Mutating a nanobody against a Streptomyces AlpA family regulator

The nanobody covers a surface of helices and neighbouring loops on its target, an AlpA family transcriptional regulator from Streptomyces. The helices present leucines, a tyrosine and polar side chains, and one loop brings charged residues alongside them.

Target sequence, possibly one domain of the protein: MTTPHGRDGRPLVTTDLAAYSLGMTPKRFRDWARRRHLTPAGSRPNPARGQALALWDLADITDATQDKTPAGEQTPTHAA

Starting nanobody: QVKLEESGGGLVQAGGSLRLSCAASGSISSLLHVGWFRQAPGKEREFVADIFLIADKTYYADSVKGRFTIYRDNYKNTVYLQMNSLKPEDTAVYYCNALFRGRSPPYWGQGTQVTVSS

Predicted starting complex, target first:
Amino acid sequence: MTTPHGRDGRPLVTTDLAAYSLGMTPKRFRDWARRRHLTPAGSRPNPARGQALALWDLADITDATQDKTPAGEQTPTHAA
Amino acid sequence: QVKLEESGGGLVQAGGSLRLSCAASGSISSLLHVGWFRQAPGKEREFVADIFLIADKTYYADSVKGRFTIYRDNYKNTVYLQMNSLKPEDTAVYYCNALFRGRSPPYWGQGTQVTVSS
Repeated sequence: MTTPHGRDGRPLVTTDLAAYSLGMTPKRFRDWARRRHLTPAGSRPNPARGQALALWDLADITDATQDKTPAGEQTPTHAA
Repeated sequence: QVKLEESGGGLVQAGGSLRLSCAASGSISSLLHVGWFRQAPGKEREFVADIFLIADKTYYADSVKGRFTIYRDNYKNTVYLQMNSLKPEDTAVYYCNALFRGRSPPYWGQGTQVTVSS
């Protein structure tokens, strides 16, 4: 009852967990989401004070990654 | 070409246990989440449990916490839902679904019936 749910019925998740689901840091995830105009689906109070924590719908994140660009290809390197 | 196959449903008396399986096959390299949902007659489908496969984090609906356990078999591409202390209100069709990086919408299985008699 206290956790809001996304459109497929999963609980909404924090930015940290959303980023982890894509193999990204939270900073990279925020930039990624901003560029795709993806916005949080909800928020919750922050017990450590400050602004409310953003909550994300994992199905929205999945839809936003339809271009099939793996996270590992964002920083190509020369490797042996 | 991903397939999800649920199994393990059946009829059980209240207080009993069942283990459901969700076997994933096909192109599963980007698999991020497997979840369980259920739908009882005359009700909307509701979330039961989810496992975040990279971090092995689990999440449960309040109604099943302490009774149900979701876990995966690292040897197989299979996720289980262990259901203990079953109650008649747990009676439903149970569905697994999967979320993949870069693939939308979520993939759903066909469901398996769980019936708990009093």

All structures and binding effects described here come from computational prediction, and none from a laboratory measurement. Numbering is sequential along each chain and follows no antibody scheme.

At the start, target Arg10 lies against the binder's framework residues Phe37 and Phe47, forms a salt bridge with binder Asp50 and hydrogen-bonds to binder Asn97. Among the nanobody's binding loops, CDR1 touches target Leu58, CDR2 covers target Leu17, Tyr20 and Ser21, and CDR3 reaches target Leu58, Asp63 and Thr65. Each round mutates the best binder so far, called the template.

Round 1 applies p.Gly35Trp + p.Pro106Val, and the variant underperforms in silico. In the template, CDR1 Gly35 grazes target Arg10 and CDR3 Pro106 rests on target Asp8. Tryptophan may be too bulky for a glycine site, but the variant has no reliable pose to check this against.

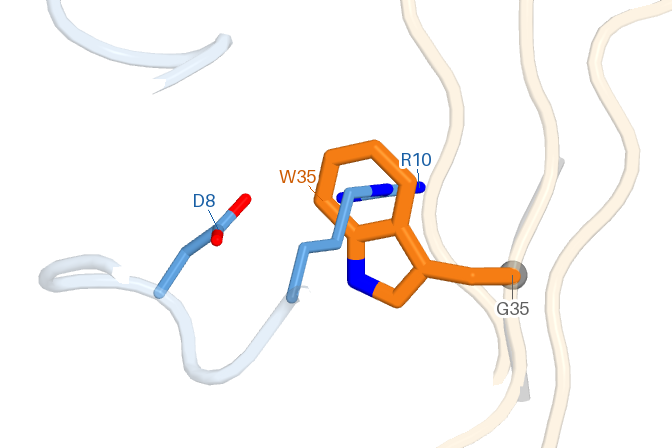
p.Gly35Trp laid onto the template's pose, with the old residue gray, the new one orange and target Asp8 and Arg10 blue. Throughout, dashed lines are the polar contacts of just the one model drawn; the text goes by what most predictions agree on, which may be fewer bonds.

Round 2 introduces p.Asp50His + p.Ile54Met in CDR2, and the modelled interaction is essentially unchanged. Binder His50 still contacts target Arg10 but lacks the salt bridge. Binder Ile54 only brushes target Ser21, whereas Met54 meets target Tyr20 through packing and a backbone hydrogen bond. The pose shifts, and gain and loss may cancel. The template stays.

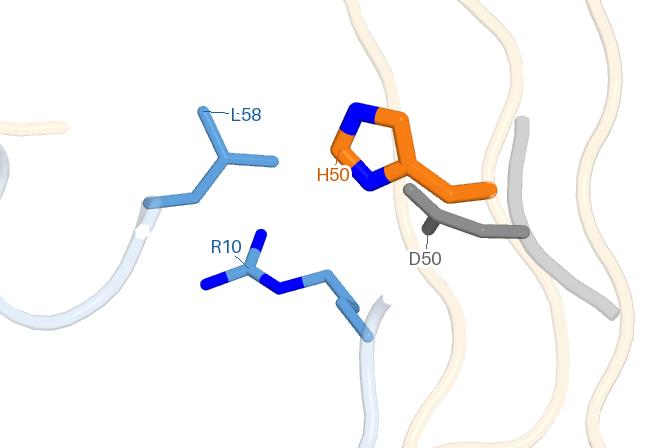
p.Asp50His beside target Arg10 and Leu58.

In round 3, p.Lys57Ile is expected to enhance affinity. This CDR2 lysine hardly reaches target Leu17, while isoleucine settles against target Tyr20, and binder Arg103 gains contact with target Asp63. A compact nonpolar side chain probably suits this patch better than a flexible, charged one. The variant becomes the template.

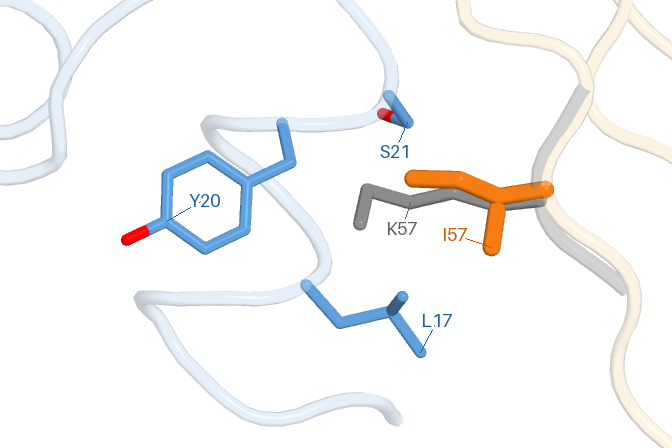
p.Lys57Ile near target Leu17, Tyr20 and Ser21, with the old binder laid onto the new pose.

With p.Leu32Ile + p.Ile54Leu in round 4, the modelled interaction gets much weaker. The template's CDR1 Leu32 lies on target Thr62 and its CDR2 Ile54 on target Leu22, but the variant cannot be placed with confidence. Both swaps preserve hydrophobicity, so branching seems to matter at one site or both.

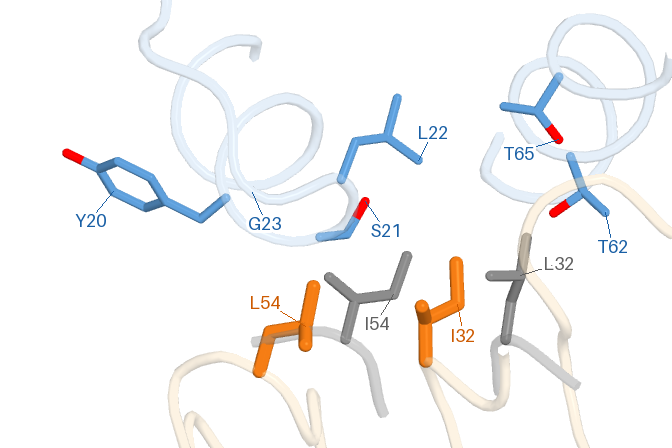
p.Leu32Ile + p.Ile54Leu with target Tyr20, Leu22, Thr62 and Thr65.

Round 5 brings p.Phe52Leu + p.Pro106Ser, which far outperforms the template in silico. In CDR2, Leu52 keeps the phenylalanine's contacts with target Leu17 and Ser21 but gives up target Leu58. Binder Pro106 has no steady contact by now, and Ser106 only skims target Asp8. Elsewhere, binder His33 and Ala55 gain packing on target Ser21 and Tyr20, respectively, and binder Asn97 gains a backbone hydrogen bond to target Arg10. The smaller leucine may let its neighbours settle closer, though neither mutation is tested alone. Both carry forward.

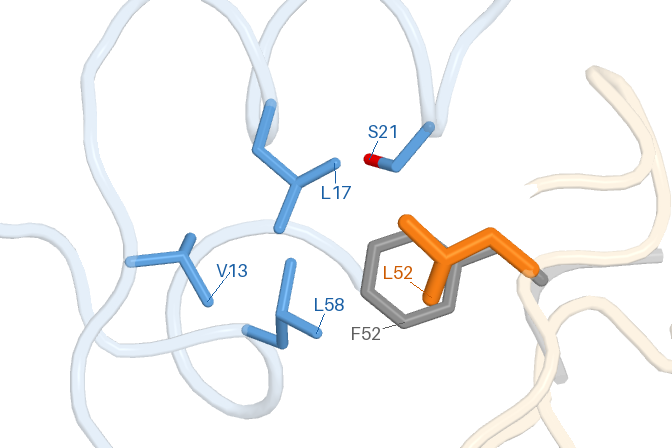
p.Phe52Leu among target Val13, Leu17, Ser21 and Leu58.

In round 6, p.Ser29Tyr + p.Ser106Arg is expected to reduce affinity sharply. CDR1 position 29 makes no lasting contact in either form. Binder Arg106 engages target Asp8 more than serine does, but approaches the likewise positive target Arg7. Contacts from binder Leu52, Ile54 and Leu99 are also lost. Charge repulsion is a plausible contributor.

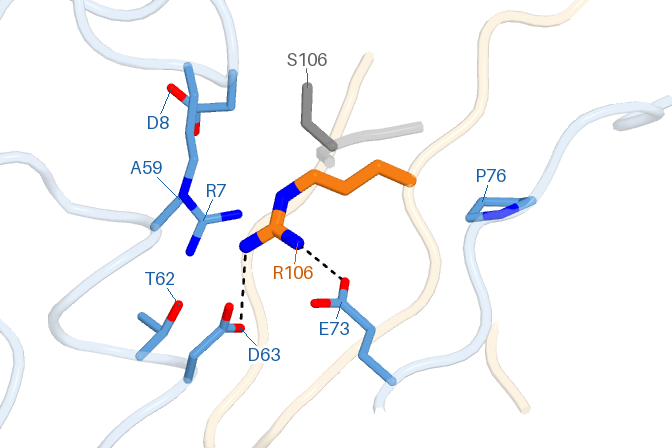
p.Ser106Arg with target residues including Arg7, Asp8 and Asp63.

Round 7, p.Asp50Trp + p.Leu99Ser, underperforms badly in silico. Binder Trp50 touches target Arg10, Pro11 and Leu58 but cannot form the salt bridge. In CDR3, Leu99 spans target Arg10, Leu58, Ala59 and Thr62, whereas Ser99 merely grazes target Ser21 in a different pose. The added aromatic surface apparently cannot make up for both losses.

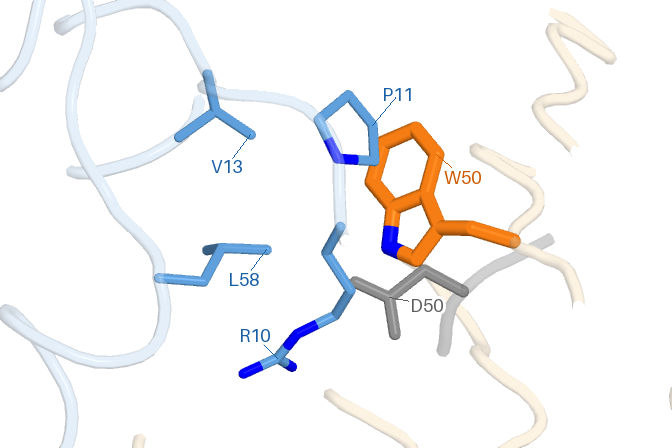
p.Asp50Trp with target Arg10, Pro11, Val13 and Leu58.

Round 8 makes p.His33Ile + p.Phe100Met, and the modelled interaction gets stronger. CDR1 Ile33 keeps the histidine's contact with target Leu58 and drops target Ser21, while CDR3 position 100 scarcely touches target Thr62 before or after. Binder Tyr59 gains target Leu58, and binder Arg103 regains target Asp63, lost in round 5. In exchange, hydrogen bonds to target Arg7 and Arg10 are lost, as is binder Ile57's contact with target Leu17. Better nonpolar packing around target Leu58 may explain the result, but credit belongs to the pair, and both enter the template.

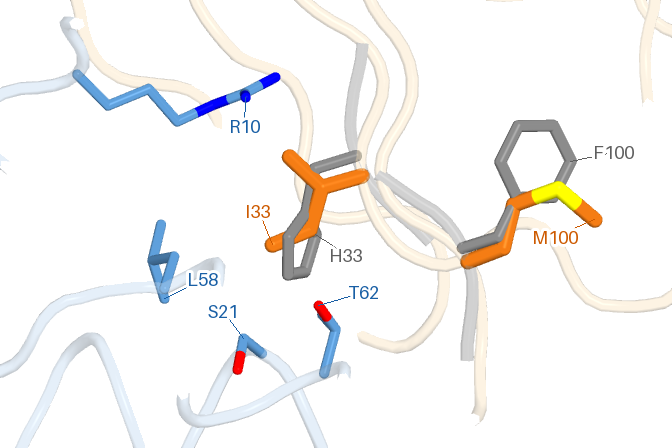
p.His33Ile + p.Phe100Met near target Arg10, Ser21, Leu58 and Thr62.

For round 9, p.Leu32Asp + p.Leu99Phe is expected to reduce affinity greatly. Both template leucines contact target Thr62, and Leu99 also covers target Arg10, Leu58 and Ala59. No dependable pose emerges for the variant. A charge at one packing site, extra bulk at the other, or both could be responsible.

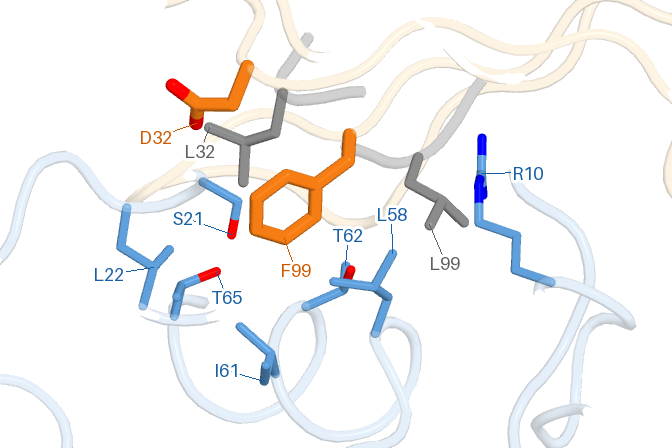
p.Leu32Asp + p.Leu99Phe with target Arg10, Leu22, Leu58 and Thr62.

Round 10 tests p.Ile33Leu + p.Ile57Phe, which underperforms in silico by a wide margin. Binder Leu33 still touches target Leu58, while binder position 57 switches from target Tyr20 to Leu17. Although binder Asn97 recovers its backbone hydrogen bond, binder Leu32, Ile54 and Tyr59 all lose packing, suggesting a disturbance that spreads beyond the mutated sites.

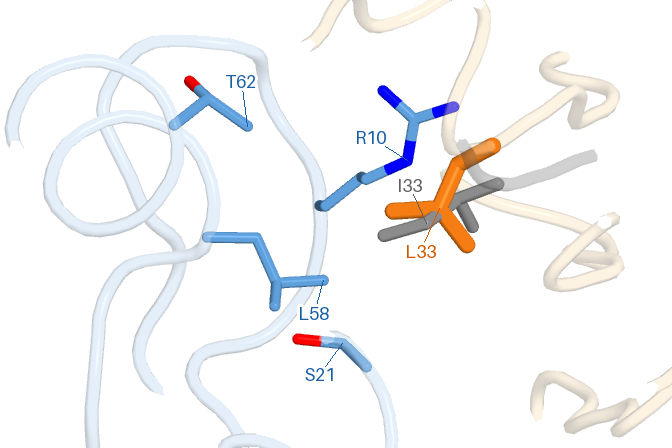
p.Ile33Leu beside target Arg10, Ser21, Leu58 and Thr62.

Round 11 takes p.Leu99Phe alone, and the modelled interaction gets far weaker. Of the leucine's target partners, the ring retains only Leu58. The pose shifts, moving binder Leu32 from target Thr62 to Tyr20 and Ser21 and pulling binder Ile33 off target Leu58. Phenylalanine appears too large here, and could by itself account for round 9.

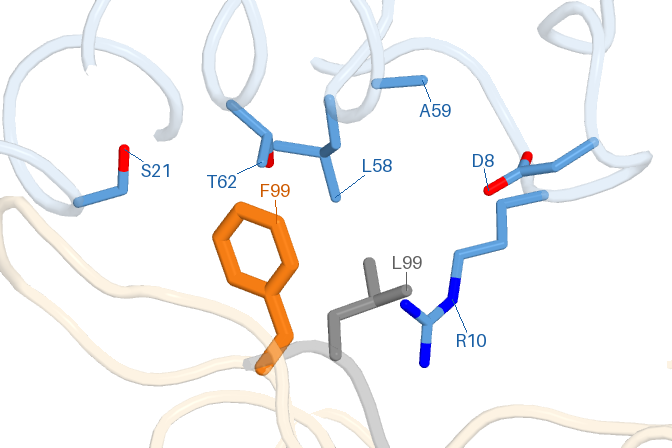
p.Leu99Phe among target Arg10, Leu58, Ala59 and Thr62.

On its own in round 12, p.Ile33Leu is expected to reduce affinity substantially. Isoleucine's packing on target Leu58 gives way to glancing contact with target Arg10 and Leu58. As the pose shifts, binder Ile54, Tyr59 and Leu99 lose target Leu22, Leu58 and Arg10, respectively. Since the two side chains are isomers, shape is the likely cause.

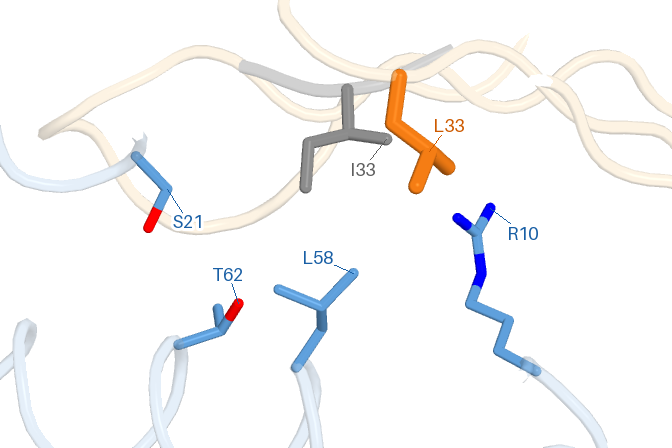
p.Ile33Leu with target Arg10, Ser21, Leu58 and Thr62.

Round 13 pairs p.Gly35Arg + p.Ser104Gly and strongly underperforms in silico. The template's Gly35 and CDR3 Ser104 lightly touch target Arg10 and Asp63, respectively, and the variant has no trustworthy pose. As in round 1, a large residue may crowd target Arg10, here adding a like charge, but both rounds include another mutation.

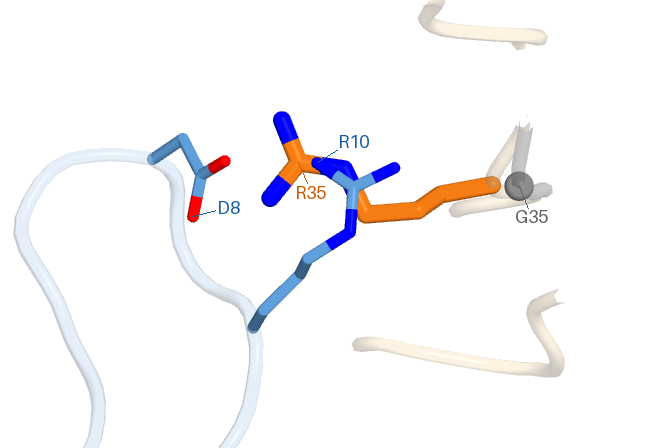
p.Gly35Arg laid onto the template's pose near target Asp8 and Arg10.

Under p.Ile54Gln + p.Ala55Pro in round 14, the modelled interaction becomes much weaker. In CDR2, polar Gln54 finds no stable partner to replace isoleucine's contact with target Leu22, and Pro55 keeps little of alanine's contact with target Tyr20. Binder Tyr59 also leaves target Leu58. Lost hydrophobic packing probably contributes.

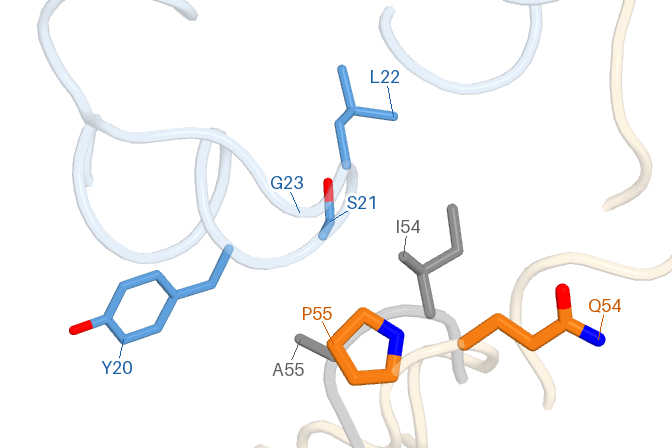
p.Ile54Gln + p.Ala55Pro beside target Tyr20, Ser21, Leu22 and Gly23.

Round 15 isolates p.Ala55Pro, which also underperforms heavily in silico. Contact with target Tyr20 again fades, and binder Ile54, Leu99 and Arg103 lose target Leu22, Thr62 and Asp63, respectively. Proline restricts the backbone and lacks an amide hydrogen, so it may distort CDR2.

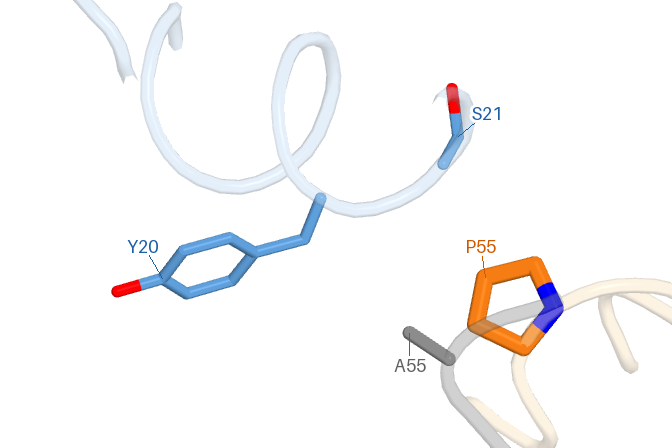
p.Ala55Pro next to target Tyr20 and Ser21.

In round 16, p.Leu52Phe + p.Ala55Gly is expected to reduce affinity steeply. The template's Leu52 lies on target Leu17 and Ser21 and its Ala55 on target Tyr20, while the variant's placement is uncertain. Restoring phenylalanine undoes part of round 5, and glycine removes a methyl group and adds flexibility. Either could matter.

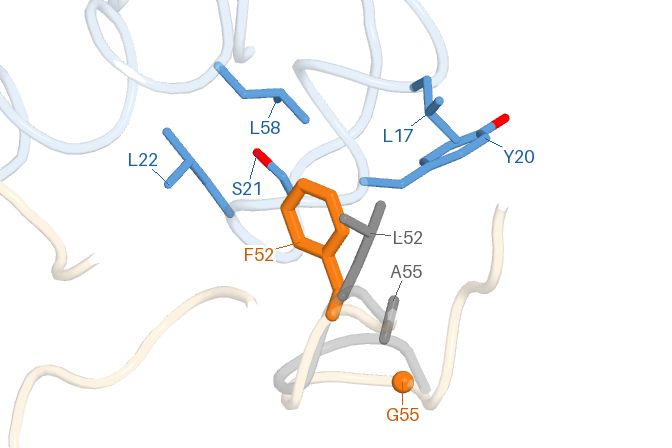
p.Leu52Phe + p.Ala55Gly laid onto the template's pose near target Leu17, Tyr20 and Ser21.

Round 17 places p.Arg101Thr + p.Gly102Asn in CDR3, and the modelled interaction gets far weaker. Binder Arg101 rests on target Gln66, whereas Thr101 makes a backbone hydrogen bond to target Thr65. Binder Gly102 has backbone hydrogen bonds to target Thr62 and Thr65, but Asn102 only brushes target Thr65 and Gln66. At target Asp63, binder Ser104 gains a hydrogen bond and Arg103 loses contact. Glycine may allow a close backbone approach that asparagine hinders, though its role is not isolated.

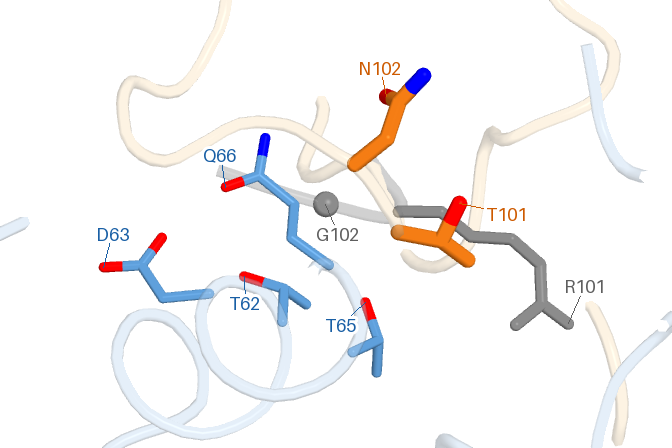
p.Arg101Thr + p.Gly102Asn with target Thr62, Asp63, Thr65 and Gln66.

The best design overall is the round 8 template, carrying p.His33Ile + p.Phe52Leu + p.Lys57Ile + p.Phe100Met + p.Pro106Ser. It far outperforms the starting nanobody in silico, and its interface is predicted with confidence.

Final nanobody: QVKLEESGGGLVQAGGSLRLSCAASGSISSLLIVGWFRQAPGKEREFVADILLIADITYYADSVKGRFTIYRDNYKNTVYLQMNSLKPEDTAVYYCNALMRGRSPSYWGQGTQVTVSS

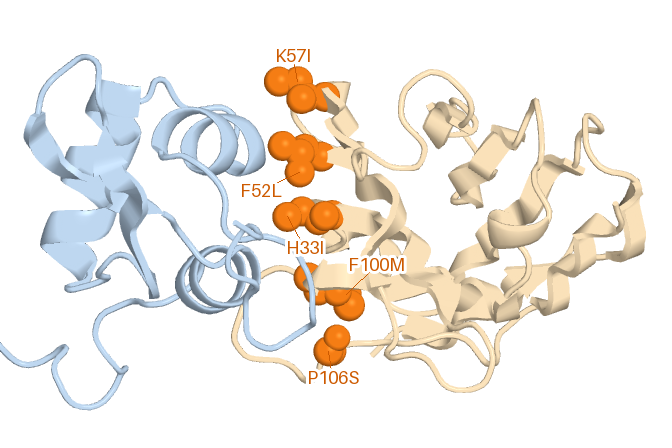
The whole final complex, with the target pale blue, the binder pale orange and side chains that differ from the start as orange spheres.

The predictions favor a binder that surrounds target Arg10 with aromatic Phe37 and Phe47, acidic Asp50 and hydrogen-bonding Asn97, although round 2 suggests the salt bridge can be traded. Around target Leu58, they favor binder Ile33, Tyr59 and Leu99. Across target Leu17 to Leu22, they favor small to medium nonpolar side chains, as in binder Leu52, Ile54, Ala55 and Ile57. Binder Leu32, Arg101, Arg103 and the Gly102 backbone complete the interface along target Thr62 to Gln66.

The clearest binder residues to avoid are leucine at 33, proline at 55 and phenylalanine at 99, each predicted to weaken binding greatly on its own. Paired mutations also argue, less firmly, against bulk at 35, arginine at 106 and replacing Gly102. In these models, a hydrophobic side chain must also have the shape that its site accepts.